# Fitting a nanobody around a methionine on dynein light chain

A methionine sits midway along a helix of the Echinococcus dynein light chain, offering a flexible, greasy surface to an approaching nanobody. Just beyond it, the same helix turns polar with two glutamates and an arginine. All structures and binding effects here are model predictions, and experiments might tell a different story.

Target sequence: MRRNKSTKSEESPSSKSMLPITASPERDVRVTIKCFCMPEEMLNYAAMTAEEALRQFSTRKDVAAYVKKQFDEKYGPLWHCVVGRDFGSYVTHQELGFIVFRIDQWAFLLFSTRH

Starting nanobody: QVQLQESGGGLVQPGGSLRLSCAASGSKYGLYRMGWYRQVPGKERELVATIGYFGSADFADSARGRFTISRGNAKNTVYLQMNNLKPEDTAVYYCWSRSVFSRDLQTWGQGTQVTVSS

In silico complex, binder last:
Amino acid sequence: MRRNKSTKSEESPSSKSMLPITASPERDVRVTIKCFCMPEEMLNYAAMTAEEALRQFSTRKDVAAYVKKQFDEKYGPLWHCVVGRDFGSYVTHQELGFIVFRIDQWAFLLFSTRH
Amino acid sequence: QVQLQESGGGLVQPGGSLRLSCAASGSKYGLYRMGWYRQVPGKERELVATIGYFGSADFADSARGRFTISRGNAKNTVYLQMNNLKPEDTAVYYCWSRSVFSRDLQTWGQGTQVTVSS
């Protein structure tokens, strides 16, 4: 049985960040992990999926839809994704299903809820 | 550190085919993009083809229609099928990969010679 957790975050250029488990100076250039509750493999998958979405699609809605759908397919429903430049958030999520990260100017909130 | 090992190069007649393979080691996770560049002595290294983790492929104009690219994500491998080879395809072919966490972080293989001659 999975437990739920509520996490709030503030997404802006001045937001504090939590780096990946093995961060380096080169790793801060394009992708910044702000906060997370998920396995390291899943962090990598989120970043790759978001990069691909930004490559393929021109609207924030389509980018978010792609990321959500890829996560539903690989890890099972229900995932939710928000993409924007600046936003605050506070969500209830499953214990190992939450990340906030940035790629360039784009902020991503990705989290799971009970199916 | 990611390390790339190419194989499959060699000598082939014009119109022939070769399949290049590359295996990445030293990465715990999937690599965002993998692919192939080539270099003729005295010229700059040029793109041949790349492919993303999710299958999106890019080709140089010289390769489009003749070459195909594929990858096996479980083993971080990439393959270049080269058909209808021409003498101008003669070059050293380098495997290439890129990670997501640093957009400038690239890794190159040592290269494999492809020679197309009659």
């Amino acid at each position: 049985m999975r437990r739920n957790k509520s996490t709030k975050s503030e997404e802006s250029p001045s937001s504090k960040s939590m780096l990946p488990i093995t961060a380096s100076p080169e790793r801060d250039v394009r992708v910044t992990i702000k906060c997370f509750c998920m396995p390291e493999e899943m962090l990598n998958y989120a970043a790759m999926t978001a990069e691909e979405a930004l490559r393929q699609f021109s609207t924030r809605k389509d980018v978010a839809a792609y990321v959500k759908k890829q996560f539903d397919e690989k890890y099972g429903p229900l995932w939710h994704c928000v993409v924007g430049r600046d936003f605050g958030s506070y969500v209830t999520h499953q214990e190992l299903g939450f990340i906030v990260f940035r790629i360039d100017q784009w902020a991503f909130l990705l989290f799971s809820t009970r199916h | 550190q990611v390390q790339l090992q190419e194989s499959g190069g060699g000598l082939v007649q014009p119109g022939g085919s070769l399949r290049l393979s590359c295996a990445a080691s030293g990465s715990k996770y999937g690599l965002y993009r993998m692919g192939w560049y080539r270099q003729v002595p005295g010229k700059e290294r040029e793109l041949v083809a790349t492919i993303g983790y999710f299958g999106s492929a890019d080709f140089a104009d010289s390769a489009r229609g003749r070459f195909t690219i594929s990858r096996g994500n479980a083993k971080n491998t990439v393959y270049l099928q080269m058909n209808n080879l021409k003498p101008e395809d003669t070059a050293v072919y380098y495997c290439w990969s890129r990670s997501v966490f640093s957009r400038d972080l690239q890794t190159w293989g040592q290269g494999t010679q492809v020679t197309v001659s009659s």

Numbering runs sequentially along each chain, with no antibody scheme. The methionine is the target's Met48, initially touched by the binder's Tyr53 and Phe54 in CDR2 and Val100 in CDR3. Each design makes substitutions in the template, the best binder so far.

## The loops around Met48

The first design changes tyrosine 32 to arginine, tyrosine 53 to valine and arginine 103 to tyrosine, and scores far below the template. The original side chains meet the target's Glu51, Tyr45 and Met48, and Arg30, respectively. Valine may be too short to replace a ring, but no reliable pose emerges to confirm that.

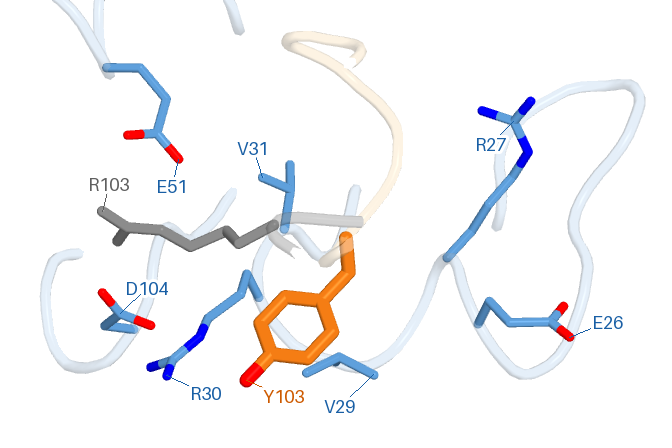
Arginine 103 to tyrosine, overlaid near target Arg30 and Val31, with the old side chain gray, the new one orange and the target blue. These views use one predicted model apiece and draw its polar contacts as dashes; the text goes by what most predictions agree on, which may be fewer bonds.

With tyrosine 29 to tryptophan and glycine 30 to arginine in CDR1, predicted affinity decreases. In the template, Tyr29 hydrogen-bonds to the target's Glu40, and the Gly30 backbone to its Asn44. The new placement is uncertain, though extra bulk could disturb either bond.

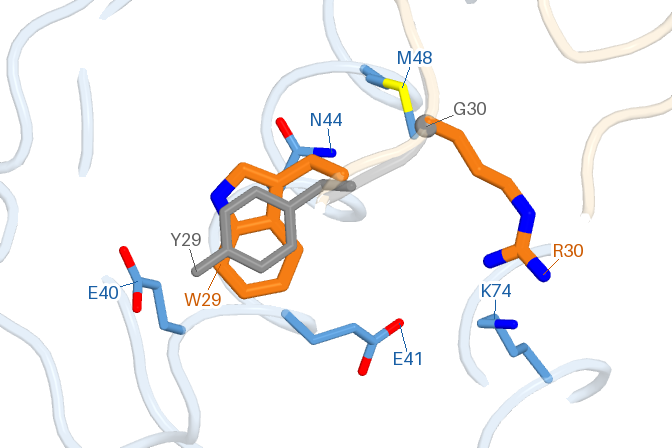
Tyrosine 29 to tryptophan and glycine 30 to arginine, overlaid near target Glu40, Glu41 and Asn44.

Combining glycine 30 to serine, tyrosine 53 to phenylalanine and valine 100 to serine is predicted to destabilize the complex severely. The binder's Val100 lies against the target's Val31, Ala47, Met48 and Glu51. A small polar serine plausibly suits that largely nonpolar patch poorly, but the model cannot place this binder with confidence.

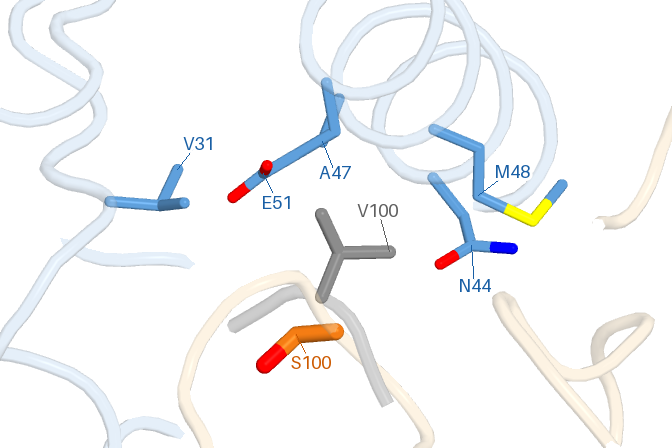
Valine 100 to serine, overlaid near target Val31, Ala47 and Met48.

Next come arginine 33 to histidine, phenylalanine 54 to leucine and arginine 98 to histidine, and predicted affinity decreases sharply. The template's Arg33 sits near a like charge, the target's Arg55, while its Phe54 covers Tyr45 and Met48 and its Arg98 has no steady partner. Without a trustworthy pose, the loss cannot be assigned.

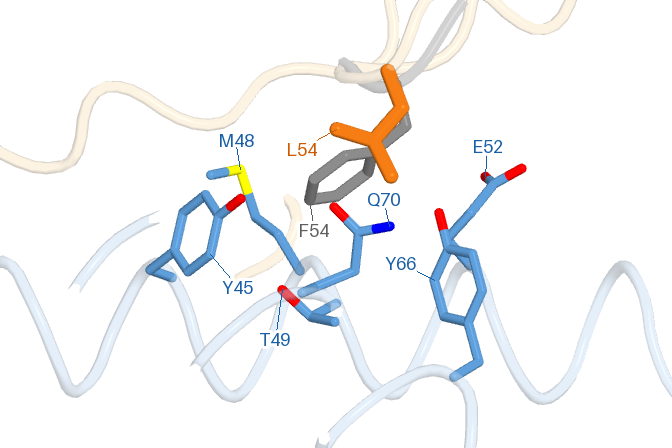
Phenylalanine 54 to leucine, overlaid near target Tyr45, Met48 and Glu52.

A design carrying tyrosine 53 to isoleucine, phenylalanine 54 to tyrosine and arginine 103 to aspartate scores well below the template. It alters both CDR2 rings over the target's Met48 and reverses a charge beside its Arg30. That last pairing looks attractive on paper, yet no dependable binding mode appears.

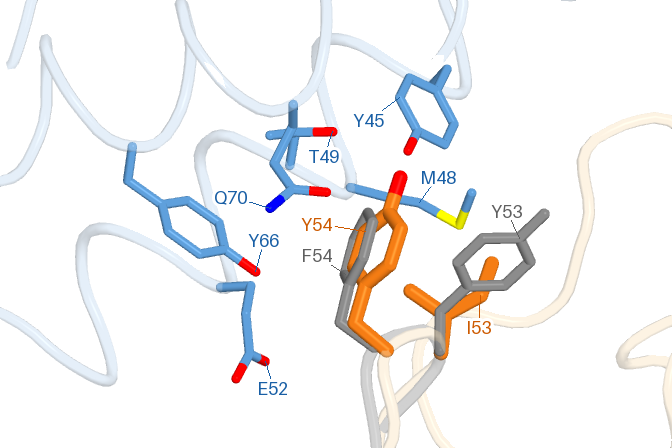
Phenylalanine 54 to tyrosine and tyrosine 53 to isoleucine, overlaid near target Tyr45 and Met48.

Tyrosine 32 to phenylalanine, paired with valine 100 to phenylalanine, is predicted to destabilize the complex greatly. Both original residues touch the target's Glu51, and neither new ring can hydrogen-bond to a carboxylate. The geometry is unresolved, so the cause stays open and the starting nanobody remains the template.

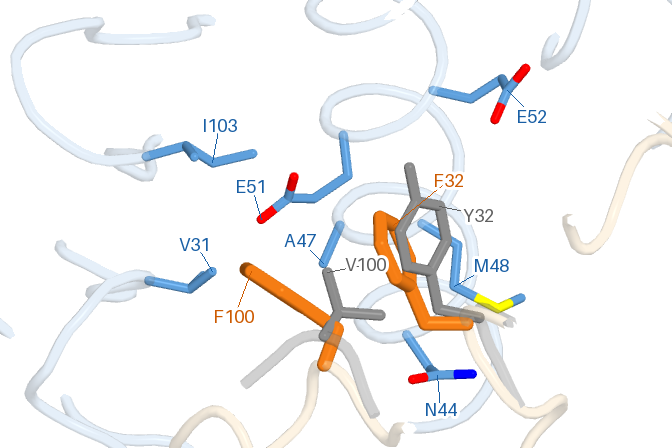
Valine 100 to phenylalanine and tyrosine 32 to phenylalanine, overlaid near target Met48 and Glu51.

## The polar stretch around Glu52

With phenylalanine 54 to leucine and serine 56 to threonine, predicted affinity increases, and this design becomes the template. The pose shifts. The binder's Leu54 keeps the target's Met48, gives up Tyr45, reaches Tyr66 and makes a backbone hydrogen bond to Glu52. Thr56 bonds to the target's Glu52, as serine did, and also to Gln56, while Tyr29 loses its bond to Glu40.

Leucine may let CDR2 settle closer to the helix, although the two substitutions share the credit. Its earlier appearance alongside two histidines shows how companions can mask a usable residue.

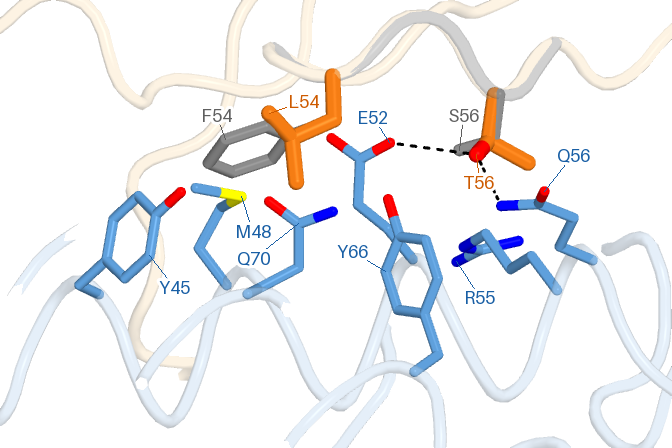
Phenylalanine 54 to leucine and serine 56 to threonine near target Met48, Glu52 and Gln56, with the old binder laid onto the new pose.

Arginine 33 to lysine, tyrosine 53 to phenylalanine and serine 102 to glycine together score far below the new template. There, Arg33 leans on the target's Arg55, Tyr53 touches Met48 and Ser102 has no lasting contact. These modest changes leave no credible pose, and the old contacts do not explain why.

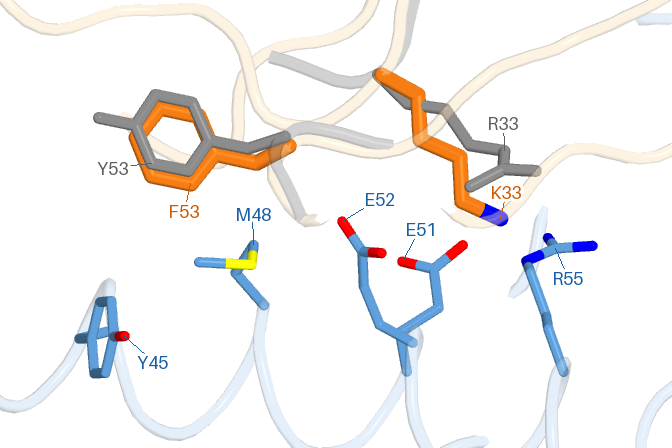
Arginine 33 to lysine and tyrosine 53 to phenylalanine, overlaid near target Met48, Glu52 and Arg55.

In CDR3, the combination of valine 100 to tyrosine, serine 102 to tyrosine and arginine 103 to glutamine is predicted to stabilize the complex, and all three carry forward. Tyr100 retains valine's contacts with the target's Ala47 and Met48, extends to Glu51 and hydrogen-bonds to Glu52. Positions 102 and 103, both idle in the template, now engage: Tyr102 bonds to the target's Glu40 and Gln103 rests against Val31. The binder's Arg33 also gains a salt bridge to Glu52.

Tyrosine seems suited to a surface where grease borders acid, since it brings both a ring and a hydroxyl. Still, no substitution here is tested alone.

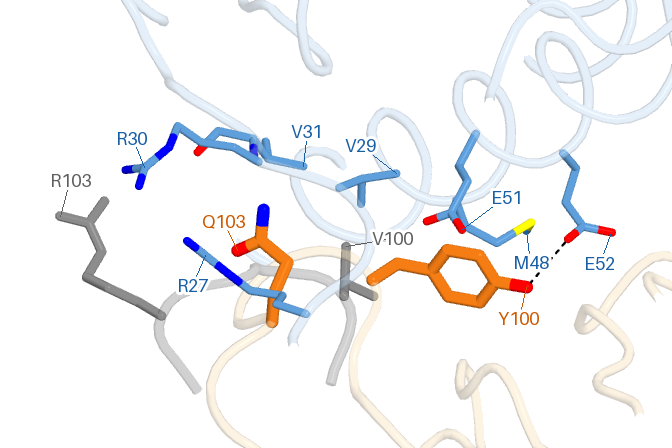
Valine 100 to tyrosine and arginine 103 to glutamine near target Val31, Met48 and Glu52.

Predicted affinity decreases after arginine 33 to lysine, phenylalanine 59 to methionine and glutamine 106 to valine. As the pose moves, Lys33 pairs with the target's Asp28 and Glu51 in place of Glu52. Val106 loses glutamine's hydrogen bond to the target's Pro25 backbone, and Met59 loses a faint contact with Ile21. The binder's Leu47 also lets go of the target's Ala23, so the new salt bridges may not repay a looser hold on that loop.

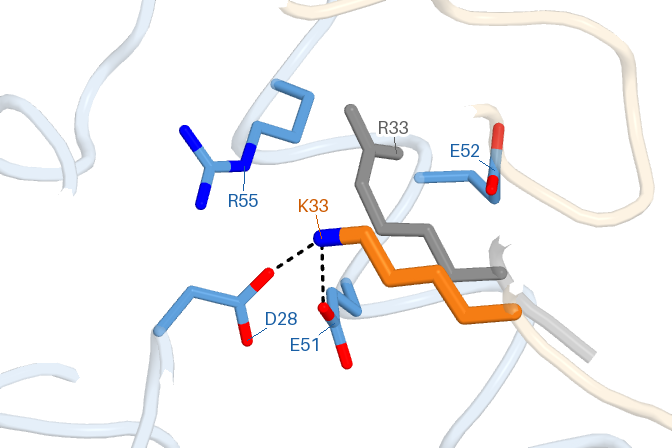
Arginine 33 to lysine among target Asp28, Glu51, Glu52 and Arg55.

Making leucine 54 to phenylalanine with glutamine 103 to aspartate yields a design that scores below the template. The restored ring regains the target's Tyr45 but loses Tyr66 and the backbone bond to Glu52. The binder's Gly55 and Tyr100 lose their bonds to that glutamate too, and Asp103 leaves the target's Val31. This fits the idea that leucine seats CDR2 better, though aspartate may contribute.

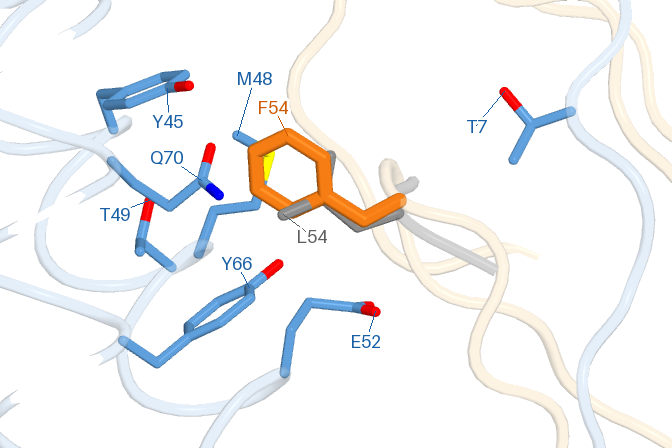
Leucine 54 to phenylalanine near target Tyr45, Met48, Glu52 and Tyr66.

## The nonpolar patches and the Pro25 loop

Isoleucine 51 to histidine, threonine 56 to serine and phenylalanine 101 to tyrosine are jointly predicted to destabilize the complex badly. The template's Phe101 nestles among the target's Ile33, Leu43, Asn44 and Ala47, where a hydroxyl could be costly to bury. Its Ile51 has no steady target contact but might support CDR2. With no firm pose, both ideas remain guesses.

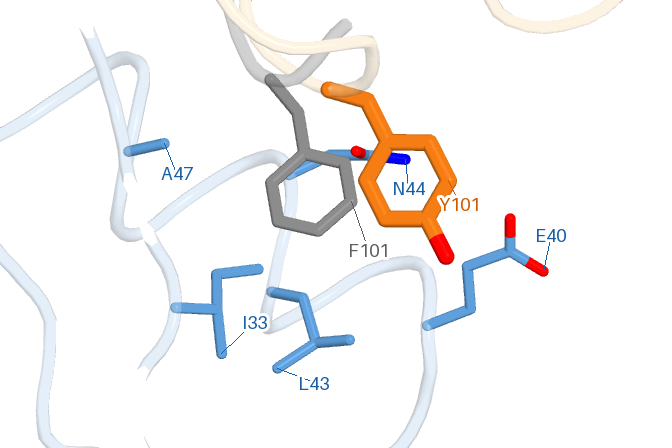
Phenylalanine 101 to tyrosine near target Ile33, Leu43 and Ala47.

For isoleucine 51 to leucine plus leucine 54 to valine, predicted affinity decreases steeply. The binder's Leu54 spans the target's Met48, Glu52 and Tyr66, a reach that shorter valine may lack. The model settles on no convincing arrangement.

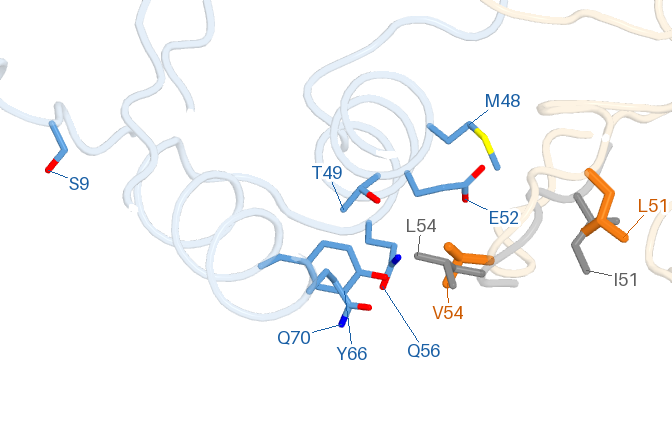
Leucine 54 to valine and isoleucine 51 to leucine near target Met48, Glu52 and Tyr66.

The design with tyrosine 32 to glutamine, threonine 56 to serine and tryptophan 96 to tyrosine scores above the template and replaces it. Tyr96 sits against the target's Pro25, which tryptophan only grazed, and aromatic rings often pair well with proline. Ser56 keeps the backbone bond to the target's Glu52 and adds one from its side chain. Position 32 has no steady contact before or after, so any role it plays is unexplained.

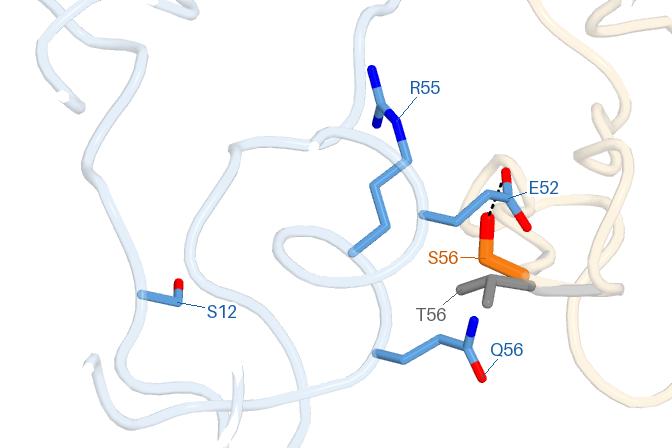
Threonine 56 to serine near target Glu52, Arg55 and Gln56.

Leucine 54 to valine, tyrosine 100 to leucine and phenylalanine 101 to isoleucine bring a large decrease in predicted affinity. In a shifted pose, Val54 touches only the target's Glu52, and Leu100 loses both Met48 and the hydrogen bond to Glu52. Ile101 keeps phenylalanine's partners. Uncovering the methionine from two sides is therefore a likely contributor.

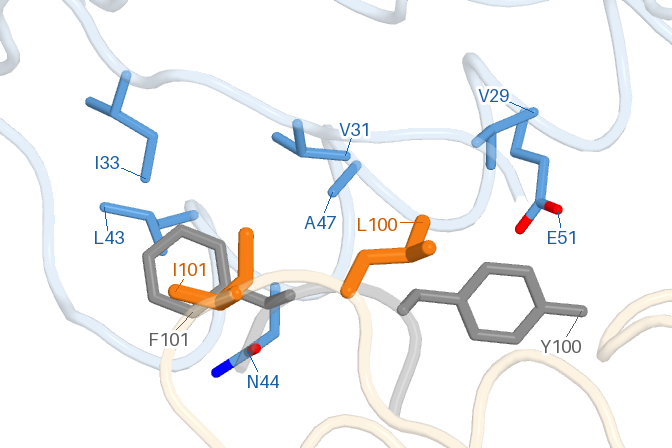
Tyrosine 100 to leucine and phenylalanine 101 to isoleucine near target Ile33, Ala47 and Glu51.

Tyrosine 96 to threonine with phenylalanine 101 to tryptophan is predicted to destabilize the complex strongly. Threonine removes the ring beside the target's Pro25, and tryptophan may overfill the space by Ile33 and Leu43. The pose is too uncertain to separate these effects.

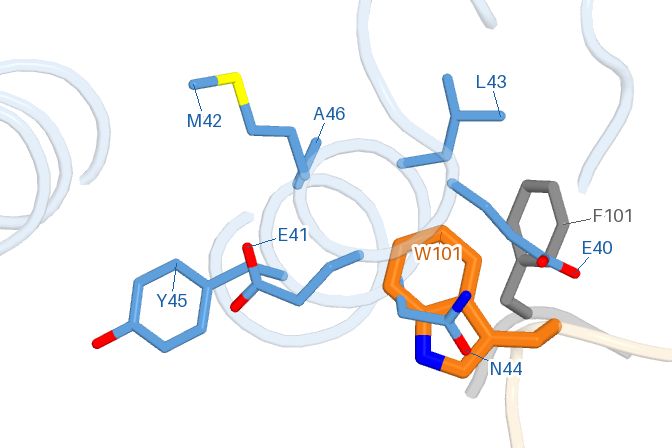
Phenylalanine 101 to tryptophan, overlaid near target Leu43 and Asn44.

## What this target wants

The best design is the one that introduces Gln32 and Tyr96. It also carries Leu54, Tyr100, Tyr102 and Gln103, with position 56 back to serine. It scores far above the starting nanobody, and its interface is modelled with confidence.

Final nanobody: QVQLQESGGGLVQPGGSLRLSCAASGSKYGLQRMGWYRQVPGKERELVATIGYLGSADFADSARGRFTISRGNAKNTVYLQMNNLKPEDTAVYYCYSRSYFYQDLQTWGQGTQVTVSS

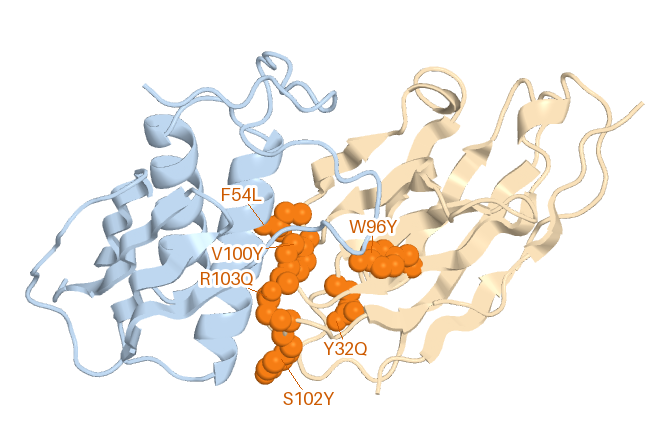
The whole final complex, with the target pale blue, the binder pale orange and side chains that differ from the start as orange spheres.

The predictions favor covering the target's Met48 with the binder's Tyr53, Leu54 and Tyr100. Around it, they favor polar partners for the target's Glu52: the CDR2 backbone, a small hydroxyl side chain at 56, tyrosine at 100 and arginine at 33.

Further out, they favor phenylalanine at binder position 101 for the Ile33 and Leu43 patch, tyrosine at 102 for Glu40 and Asn44, neutral glutamine at 103 for Val31, and tyrosine at 96 for Pro25.

Designs that replace the binder's Arg33, Tyr53 or Phe101, shorten position 54 to valine or put aspartate at 103 all score below their templates. Those substitutions always come with others, so the predictions argue for avoiding them without establishing the cost of each.